Interviewer: The target is a cytidyltransferase-like domain-containing protein, possibly just one domain of it: MKYSMFVGRWQPLHKGHLWLINERLKEGKNVWLAIRDVKPDENNPWTAEEIEKMIHEGELKDLISDGRVVTSIIPDIESINYGRGVGYDIIEHIPPNEIGEISATSIRDQMRKDGKL

The starting design is a 94-residue minibinder: SNEEFEIEAYVDPDDDMTFLEFYQLIVIAAYVALEKLGVDKMKLTITDKDGKEVTVEGVTKKSLERALELLMEIAKKEDDITDAQLEKVVKALQ

Predicted structure:
Amino acid sequence: MKYSMFVGRWQPLHKGHLWLINERLKEGKNVWLAIRDVKPDENNPWTAEEIEKMIHEGELKDLISDGRVVTSIIPDIESINYGRGVGYDIIEHIPPNEIGEISATSIRDQMRKDGKL
Amino acid sequence: SNEEFEIEAYVDPDDDMTFLEFYQLIVIAAYVALEKLGVDKMKLTITDKDGKEVTVEGVTKKSLERALELLMEIAKKEDDITDAQLEKVVKALQ
Repeated sequence: MKYSMFVGRWQPLHKGHLWLINERLKEGKNVWLAIRDVKPDENNPWTAEEIEKMIHEGELKDLISDGRVVTSIIPDIESINYGRGVGYDIIEHIPPNEIGEISATSIRDQMRKDGKL
Repeated sequence: SNEEFEIEAYVDPDDDMTFLEFYQLIVIAAYVALEKLGVDKMKLTITDKDGKEVTVEGVTKKSLERALELLMEIAKKEDDITDAQLEKVVKALQ
């Protein structure tokens, strides 16, 4: 099995990322999105869990259901370099499927209006 | 077992990171991938932000742990990784 793995923050996943992903899929490879577990701040308004949910419920939903795209949350550099999280927390929490409709755009827009972004 | 697992690894172009940070994240991500798939070994191809490619066969969770230990020791002393240090990390992955 062959995967193209992209490591990033994905704050948020956007069309440029989707283009890169689709190019790998066209080459017959599956795609693995590794999500850095960053602490939310001005430049990273969402948790890694929120990002993973947004990805699973967005334009990649069917590809994820088909097993062509996989996501995982990984410890970020701050946690590693400063000794946080003794040992890796390699807890595999993969939601099997998300079929429900969620408007990630509406959530993000509302958060910006509320000043929470 | 008999099936070989292969990963090519890239960084999100929106992320600004050092080579040291890049290798730390790739090693961690590969470890998570092995754990999730329940496989013992992988072929890992790493393409850095300059387009340089390194391929390592027979990468295991244990070799990833060794590589990460080296990377963390380097990170305590340096802001980035040298070519000589990277060679040691690649050896540890084998």

Where do they meet?

Designer: The binder's first strand pairs with the target's backbone from M1 to V7. The following loop reaches target R9, H14, H17 and R36, while the first helix covers a largely hydrophobic surface including target W32, I74 and I77. However plausible they sound, all structures and binding effects here are computed rather than measured.

Interviewer: What do the binder replacements F5L and L25Y do?

Designer: Predicted affinity increases. In the first helix, Y25 keeps leucine's contacts with target V7, R36 and I77, reaches I74, and adds hydrogen bonds to R36, D76 and the I77 backbone. On the strand, L5 keeps target Y3 but loses M1. Either replacement could be responsible, and both enter the parent sequence, the best design so far, on which we build.

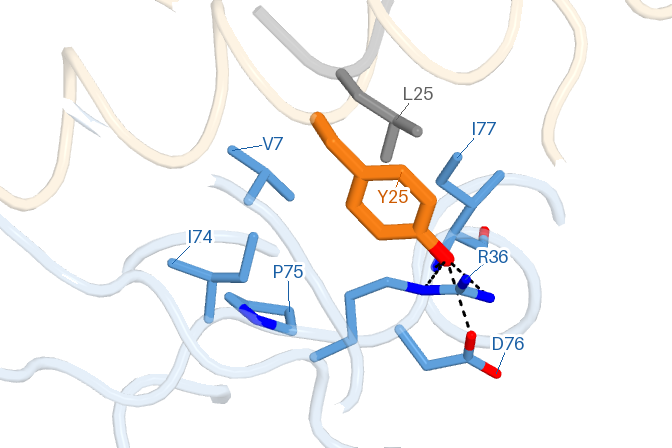
Binder L25Y beside target R36, D76 and I77, with the old side chain gray, the new one orange and target residues blue. Throughout, dashed lines are the polar contacts of just the one model drawn; the description keeps to bonds found in a majority of the models.

Interviewer: What about D14R, I28D and L68V?

Designer: This design is expected to be a weaker binder. Loop residue R14 keeps a hydrogen bond to target H14 but not H17. D28 trades target I74 and P75 for I80, G85 and V86, while V68, in the second helix, loses V86 and I90. Putting a charge against hydrophobic residues may contribute.

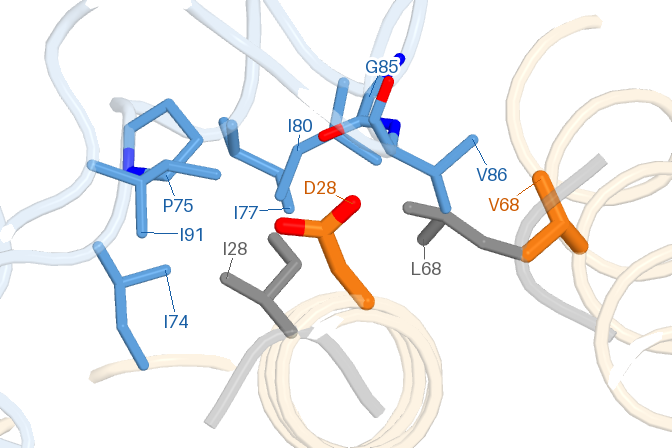
Binder I28D and L68V with target I74, P75, I80 and V86.

Interviewer: And Y25N with D83E?

Designer: Predicted affinity is essentially unchanged, so the parent sequence stays. N25 still hydrogen-bonds to target R36 and touches I77, while binder position 83, in the third helix, makes no lasting contact either way. That suggests tyrosine's extra contacts are dispensable.

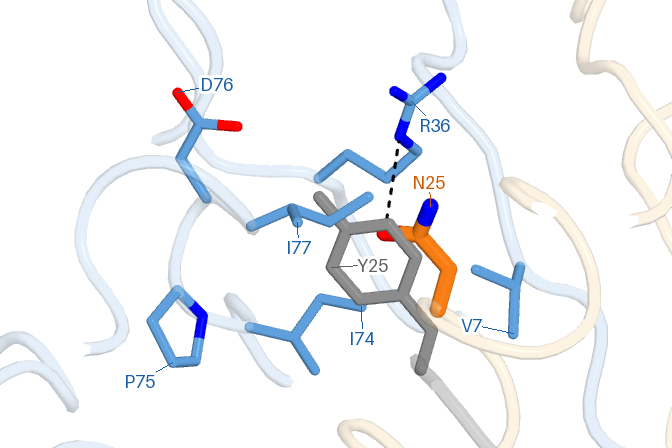
Binder Y25N near target R36, D76 and I77.

Interviewer: How does E3Q with E8A compare?

Designer: Predicted affinity decreases. Q3 touches target M1 just as glutamate does. A8 preserves the backbone pairing with target Y3 and M5 but cannot form the salt bridge to K29, which seems the likelier cost.

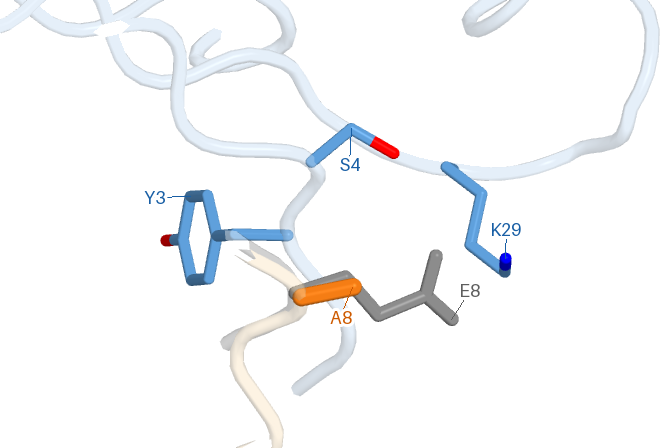
Binder E8A alongside target Y3, S4 and K29.

Interviewer: What happens with D14L and Y25F?

Designer: Predicted affinity decreases sharply. L14 cannot hydrogen-bond to target H14 and H17. F25 lies against the same residues as tyrosine but, lacking the hydroxyl, loses the bonds to target R36, D76 and I77. Stripping polar partners from both patches at once may explain the size of the drop.

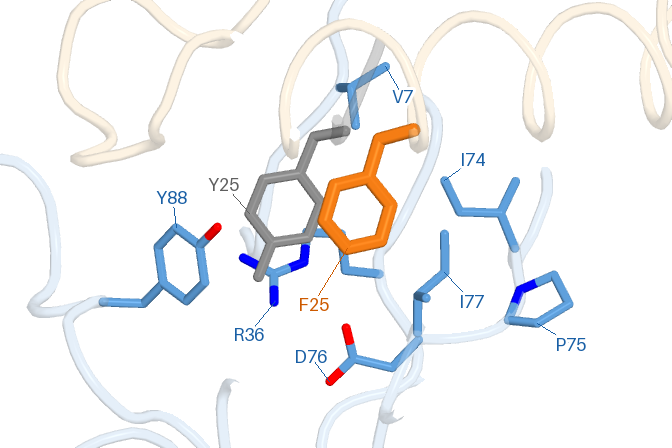
Binder Y25F among target V7, R36, D76 and I77.

Interviewer: Suppose the replacements are E3F, E6Q and D14G.

Designer: We expect a weaker binder. F3 loses target M1, and G14 has no side chain to offer target H14 and H17. Q6 retains its strand pairing, so the contacts point more toward the other two replacements.

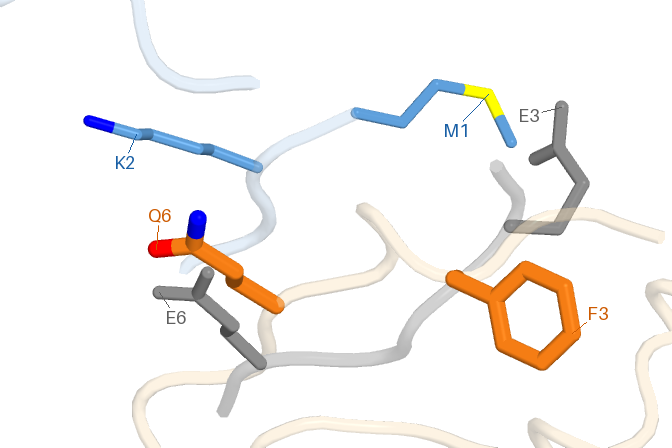
Binder E6Q and E3F beside target M1 and K2.

Interviewer: What about V11P with Y25L?

Designer: This is expected to be a stronger binder, and it becomes the parent sequence. Back at leucine, position 25 gives up its hydrogen bonds but still rests against target V7, R36 and I77. P11, like valine, only grazes target F6 and V7. Proline might stiffen the end of the strand, though the contacts don't explain the gain.

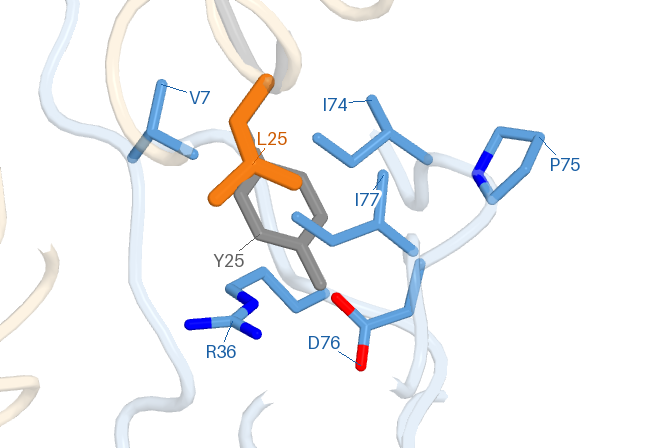
Binder Y25L with target V7, R36 and I77.

Interviewer: How do A30S and L37F fare?

Designer: Predicted affinity decreases. Both are in the first helix, where position 30 stays clear of the target. F37 leaves target W32 for M1 and Y3, so the larger ring may fit poorly where leucine sits. Serine also tends to support a helix less well than alanine.

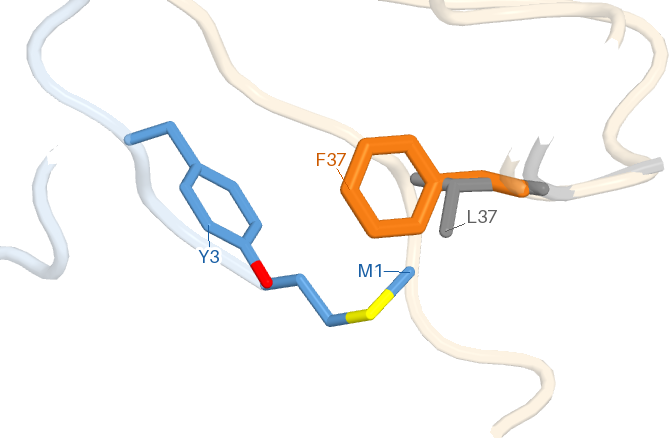
Binder L37F near target M1 and Y3, with the old binder overlaid on the new pose.

Interviewer: And D12H with D14K, in the loop?

Designer: That design is expected to be a weaker binder. Both aspartates hydrogen-bond to target H17, and D14 also to target H14. The new side chains touch nearby residues but make none of those bonds. With target R9 also nearby, this patch probably prefers an acidic loop.

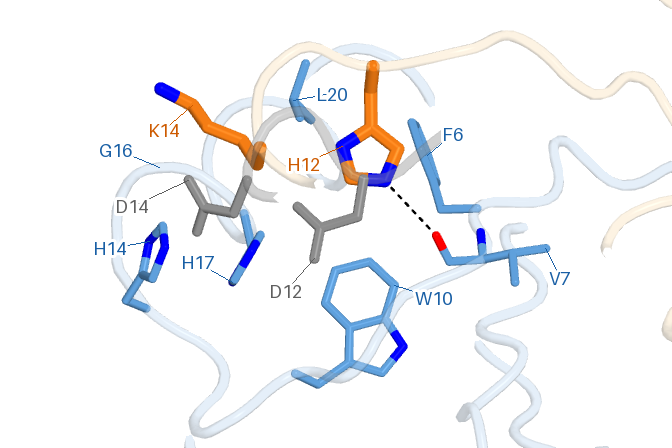
Binder D12H and D14K around target W10, H14 and H17, with the old binder superimposed on the new pose.

Interviewer: What do E3V, I7L and A33L give?

Designer: A decrease in predicted affinity. V3 loses a hydrogen bond to the target's M1 backbone, and L7 moves from target M5 to Y3. L33 still meets target W32, but binder I28 loses target I74 and P75. The added bulk may nudge the helix, although no replacement is isolated.

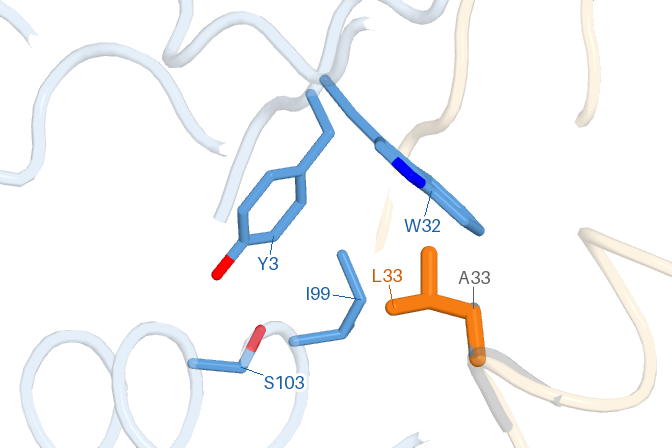
Binder A33L beside target Y3 and W32, with the old binder placed on the new pose.

Interviewer: What about D16P, I26A and T47I?

Designer: Predicted affinity increases, and all three join the parent sequence. I47, on the second strand, gains a hydrophobic contact with target I90. P16 brushes target R9, R84 and G85, while A26 gives up target V7. Elsewhere, binder P13 reaches target Y88, binder D14 reaches target S103, and binder E21 hydrogen-bonds to target S79. Both the new packing and a stiffer loop are plausible contributors.

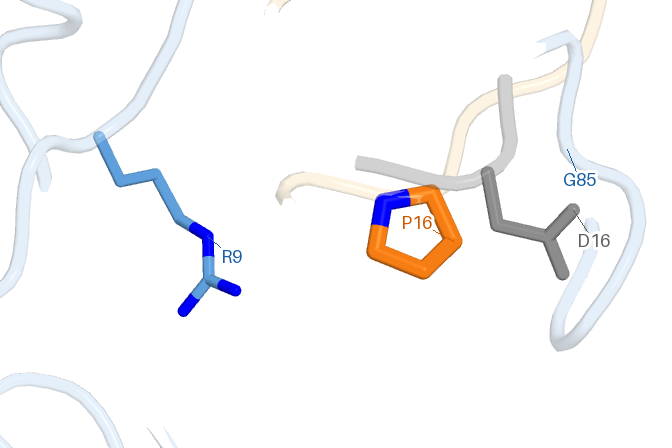
Binder D16P near target R9 and G85.

Interviewer: How does E8V with I28L compare?

Designer: It is expected to be a weaker binder. Like alanine, V8 keeps the strand pairing but forfeits the salt bridge to target K29. L28 only skims target P75, where isoleucine sits firmly. Either loss could matter, though the same salt bridge is missing in the earlier E8A design.

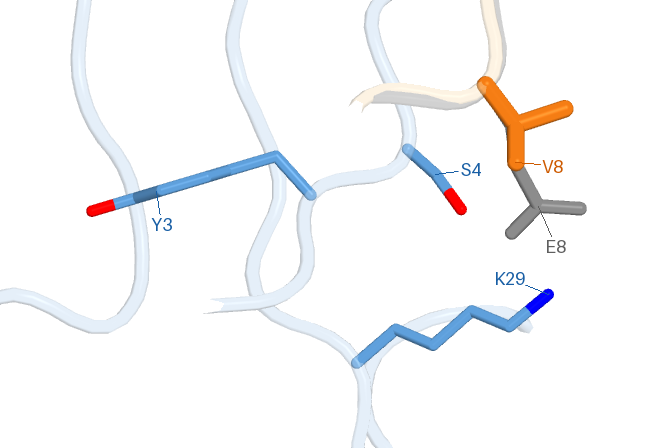
Binder E8V with target Y3, S4 and K29.

Interviewer: And A9F with D15H?

Designer: Predicted affinity decreases, and the binder shifts on the target. F9 gains firmer contact with target M5. H15 still hydrogen-bonds to target R9 but loses aspartate's salt bridges to R9 and R36. A mostly neutral histidine is probably a poorer partner for two arginines.

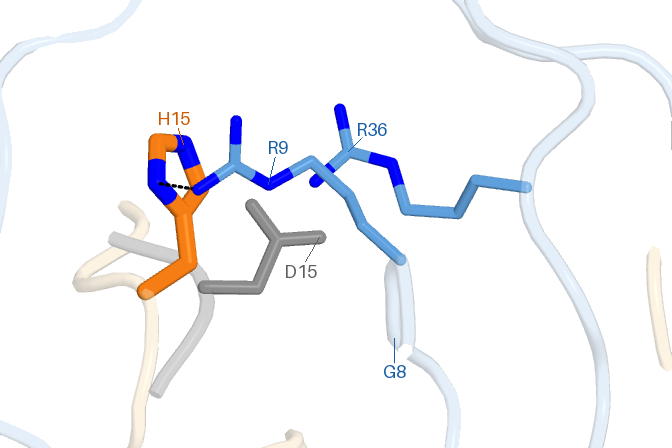
Binder D15H beside target G8, R9 and R36.

Interviewer: What follows from E21D, L37F and V39A?

Designer: A weaker binder is expected, again with an altered pose. The shorter D21 touches target I77 but loses hydrogen bonds to S79 and the I80 backbone, so reach may matter there. F37 keeps target W32 this time and adds Y3, while loop position 39 stays off the interface.

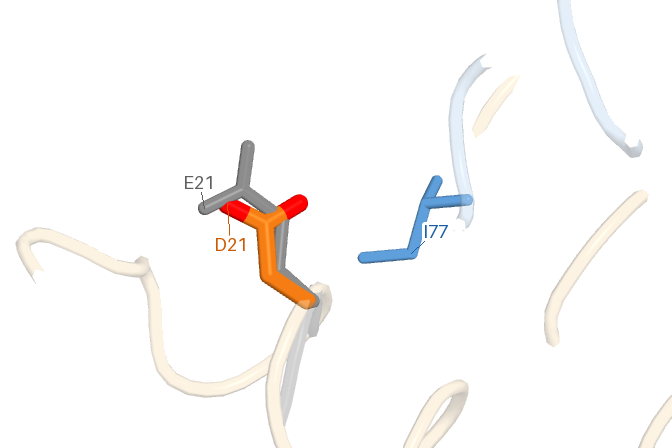
Binder E21D near target I77, with the old binder overlaid on the new pose.

Interviewer: What about F19D and L25D?

Designer: Predicted affinity decreases, and the binder settles differently. D25 gains a salt bridge to target R36 but loses V7 and I77, and D19 lets go of target V86. The new charge pair apparently cannot repay the hydrophobic packing lost along the helix.

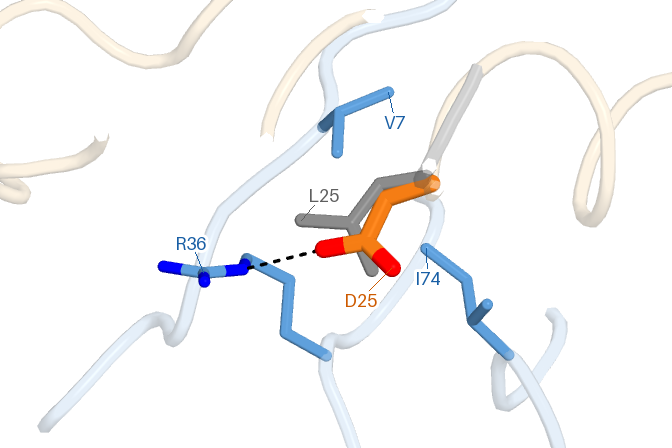
Binder L25D with target V7, R36 and I74, with the old binder superimposed on the new pose.

Interviewer: How does L25Y fare on this parent sequence, alongside K77N?

Designer: Here predicted affinity decreases. Y25 again hydrogen-bonds to target R36, D76 and I77, but binder E21 loses its bond to target S79. Binder position 77, in the second helix, has no stable target contact, though it could affect the fold. Extra hydrogen bonds evidently don't guarantee a predicted gain.

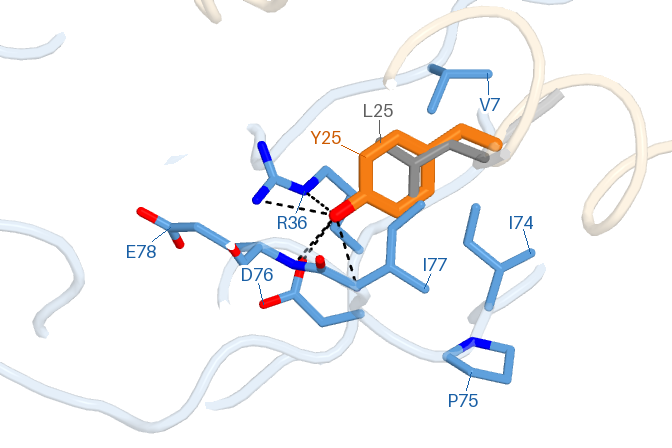
Binder L25Y among target R36, I74, D76 and I77.

Interviewer: And P13D with T18S?

Designer: This design is expected to be a weaker binder, and its pose changes. D13 loses proline's contacts with target L20, G87 and Y88, while S18 loses only a glancing contact with target R84. Proline probably supplies both a nonpolar surface and a defined loop shape.

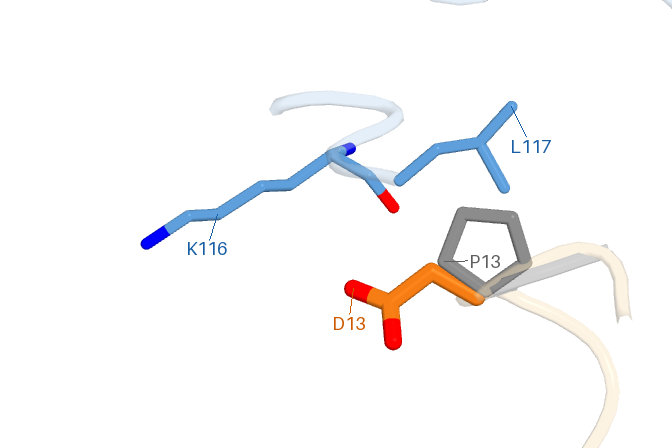
Binder P13D with target K116 and L117, with the old binder placed on the new pose.

Interviewer: What do M17W, F19A and K36W do?

Designer: Predicted affinity decreases, and the binder moves. W17 lies against target V7 and R36, but A19 loses target V86. W36 touches target N97 in place of lysine's contact with W32 and hydrogen bond to the T71 backbone. The new aromatic contacts seem not to offset those losses.

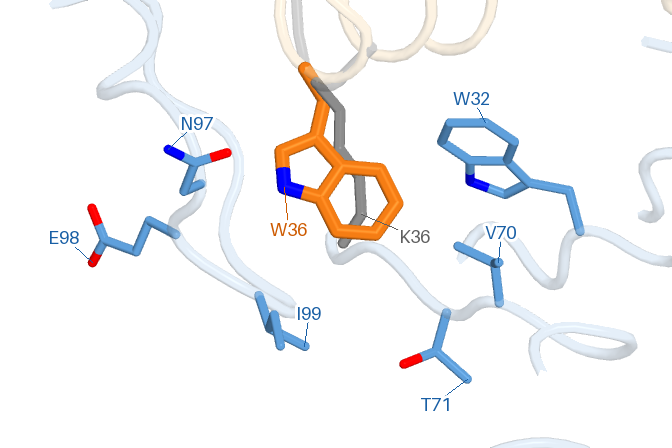
Binder K36W with target W32, T71 and N97, with the old binder overlaid on the new pose.

Interviewer: Which design is best overall?

Designer: The one carrying F5L, V11P, D16P, I26A and T47I, with leucine at position 25. It has a confidently predicted interface and is expected to be a much stronger binder than the starting design: SNEELEIEAYPDPDDPMTFLEFYQLAVIAAYVALEKLGVDKMKLTIIDKDGKEVTVEGVTKKSLERALELLMEIAKKEDDITDAQLEKVVKALQ

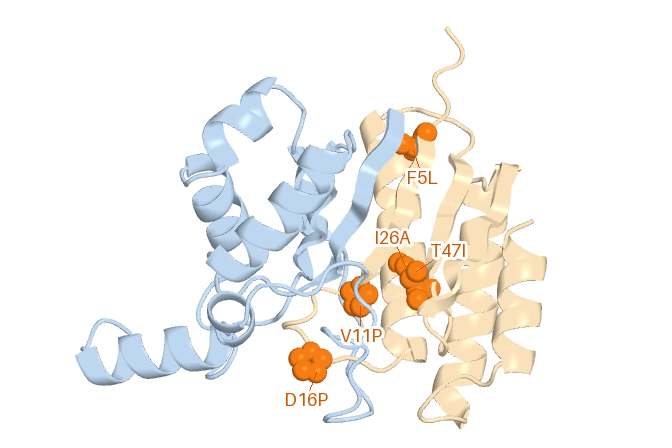
The whole final complex, with the target pale blue, the binder pale orange and side chains that differ from the start as orange spheres.

Interviewer: So what does this target want from a binder?

Designer: Because the replacements come in groups, preferences at single positions are inferences. The predictions favor a strand paired with target M1 through V7, with a glutamate at binder position 8 to reach target K29. They favor an acidic, proline-rich loop, with binder D12 and D14 meeting the target's histidines, D15 meeting target R9 and R36, and P13 against target L20 and Y88.

Along the binder's helix, they favor hydrophobic F19, L25 and I28 against target V86, V7 and the stretch from I74 to I77, and a small A33 with K36 and L37 around target W32. Binder E21 supplies a long polar reach to target S79, and binder I47 a nonpolar partner for target I90. They disfavor removing the acids at binder positions 8, 12, 14 and 15, putting aspartate on hydrophobic contacts, and adding bulk near target W32.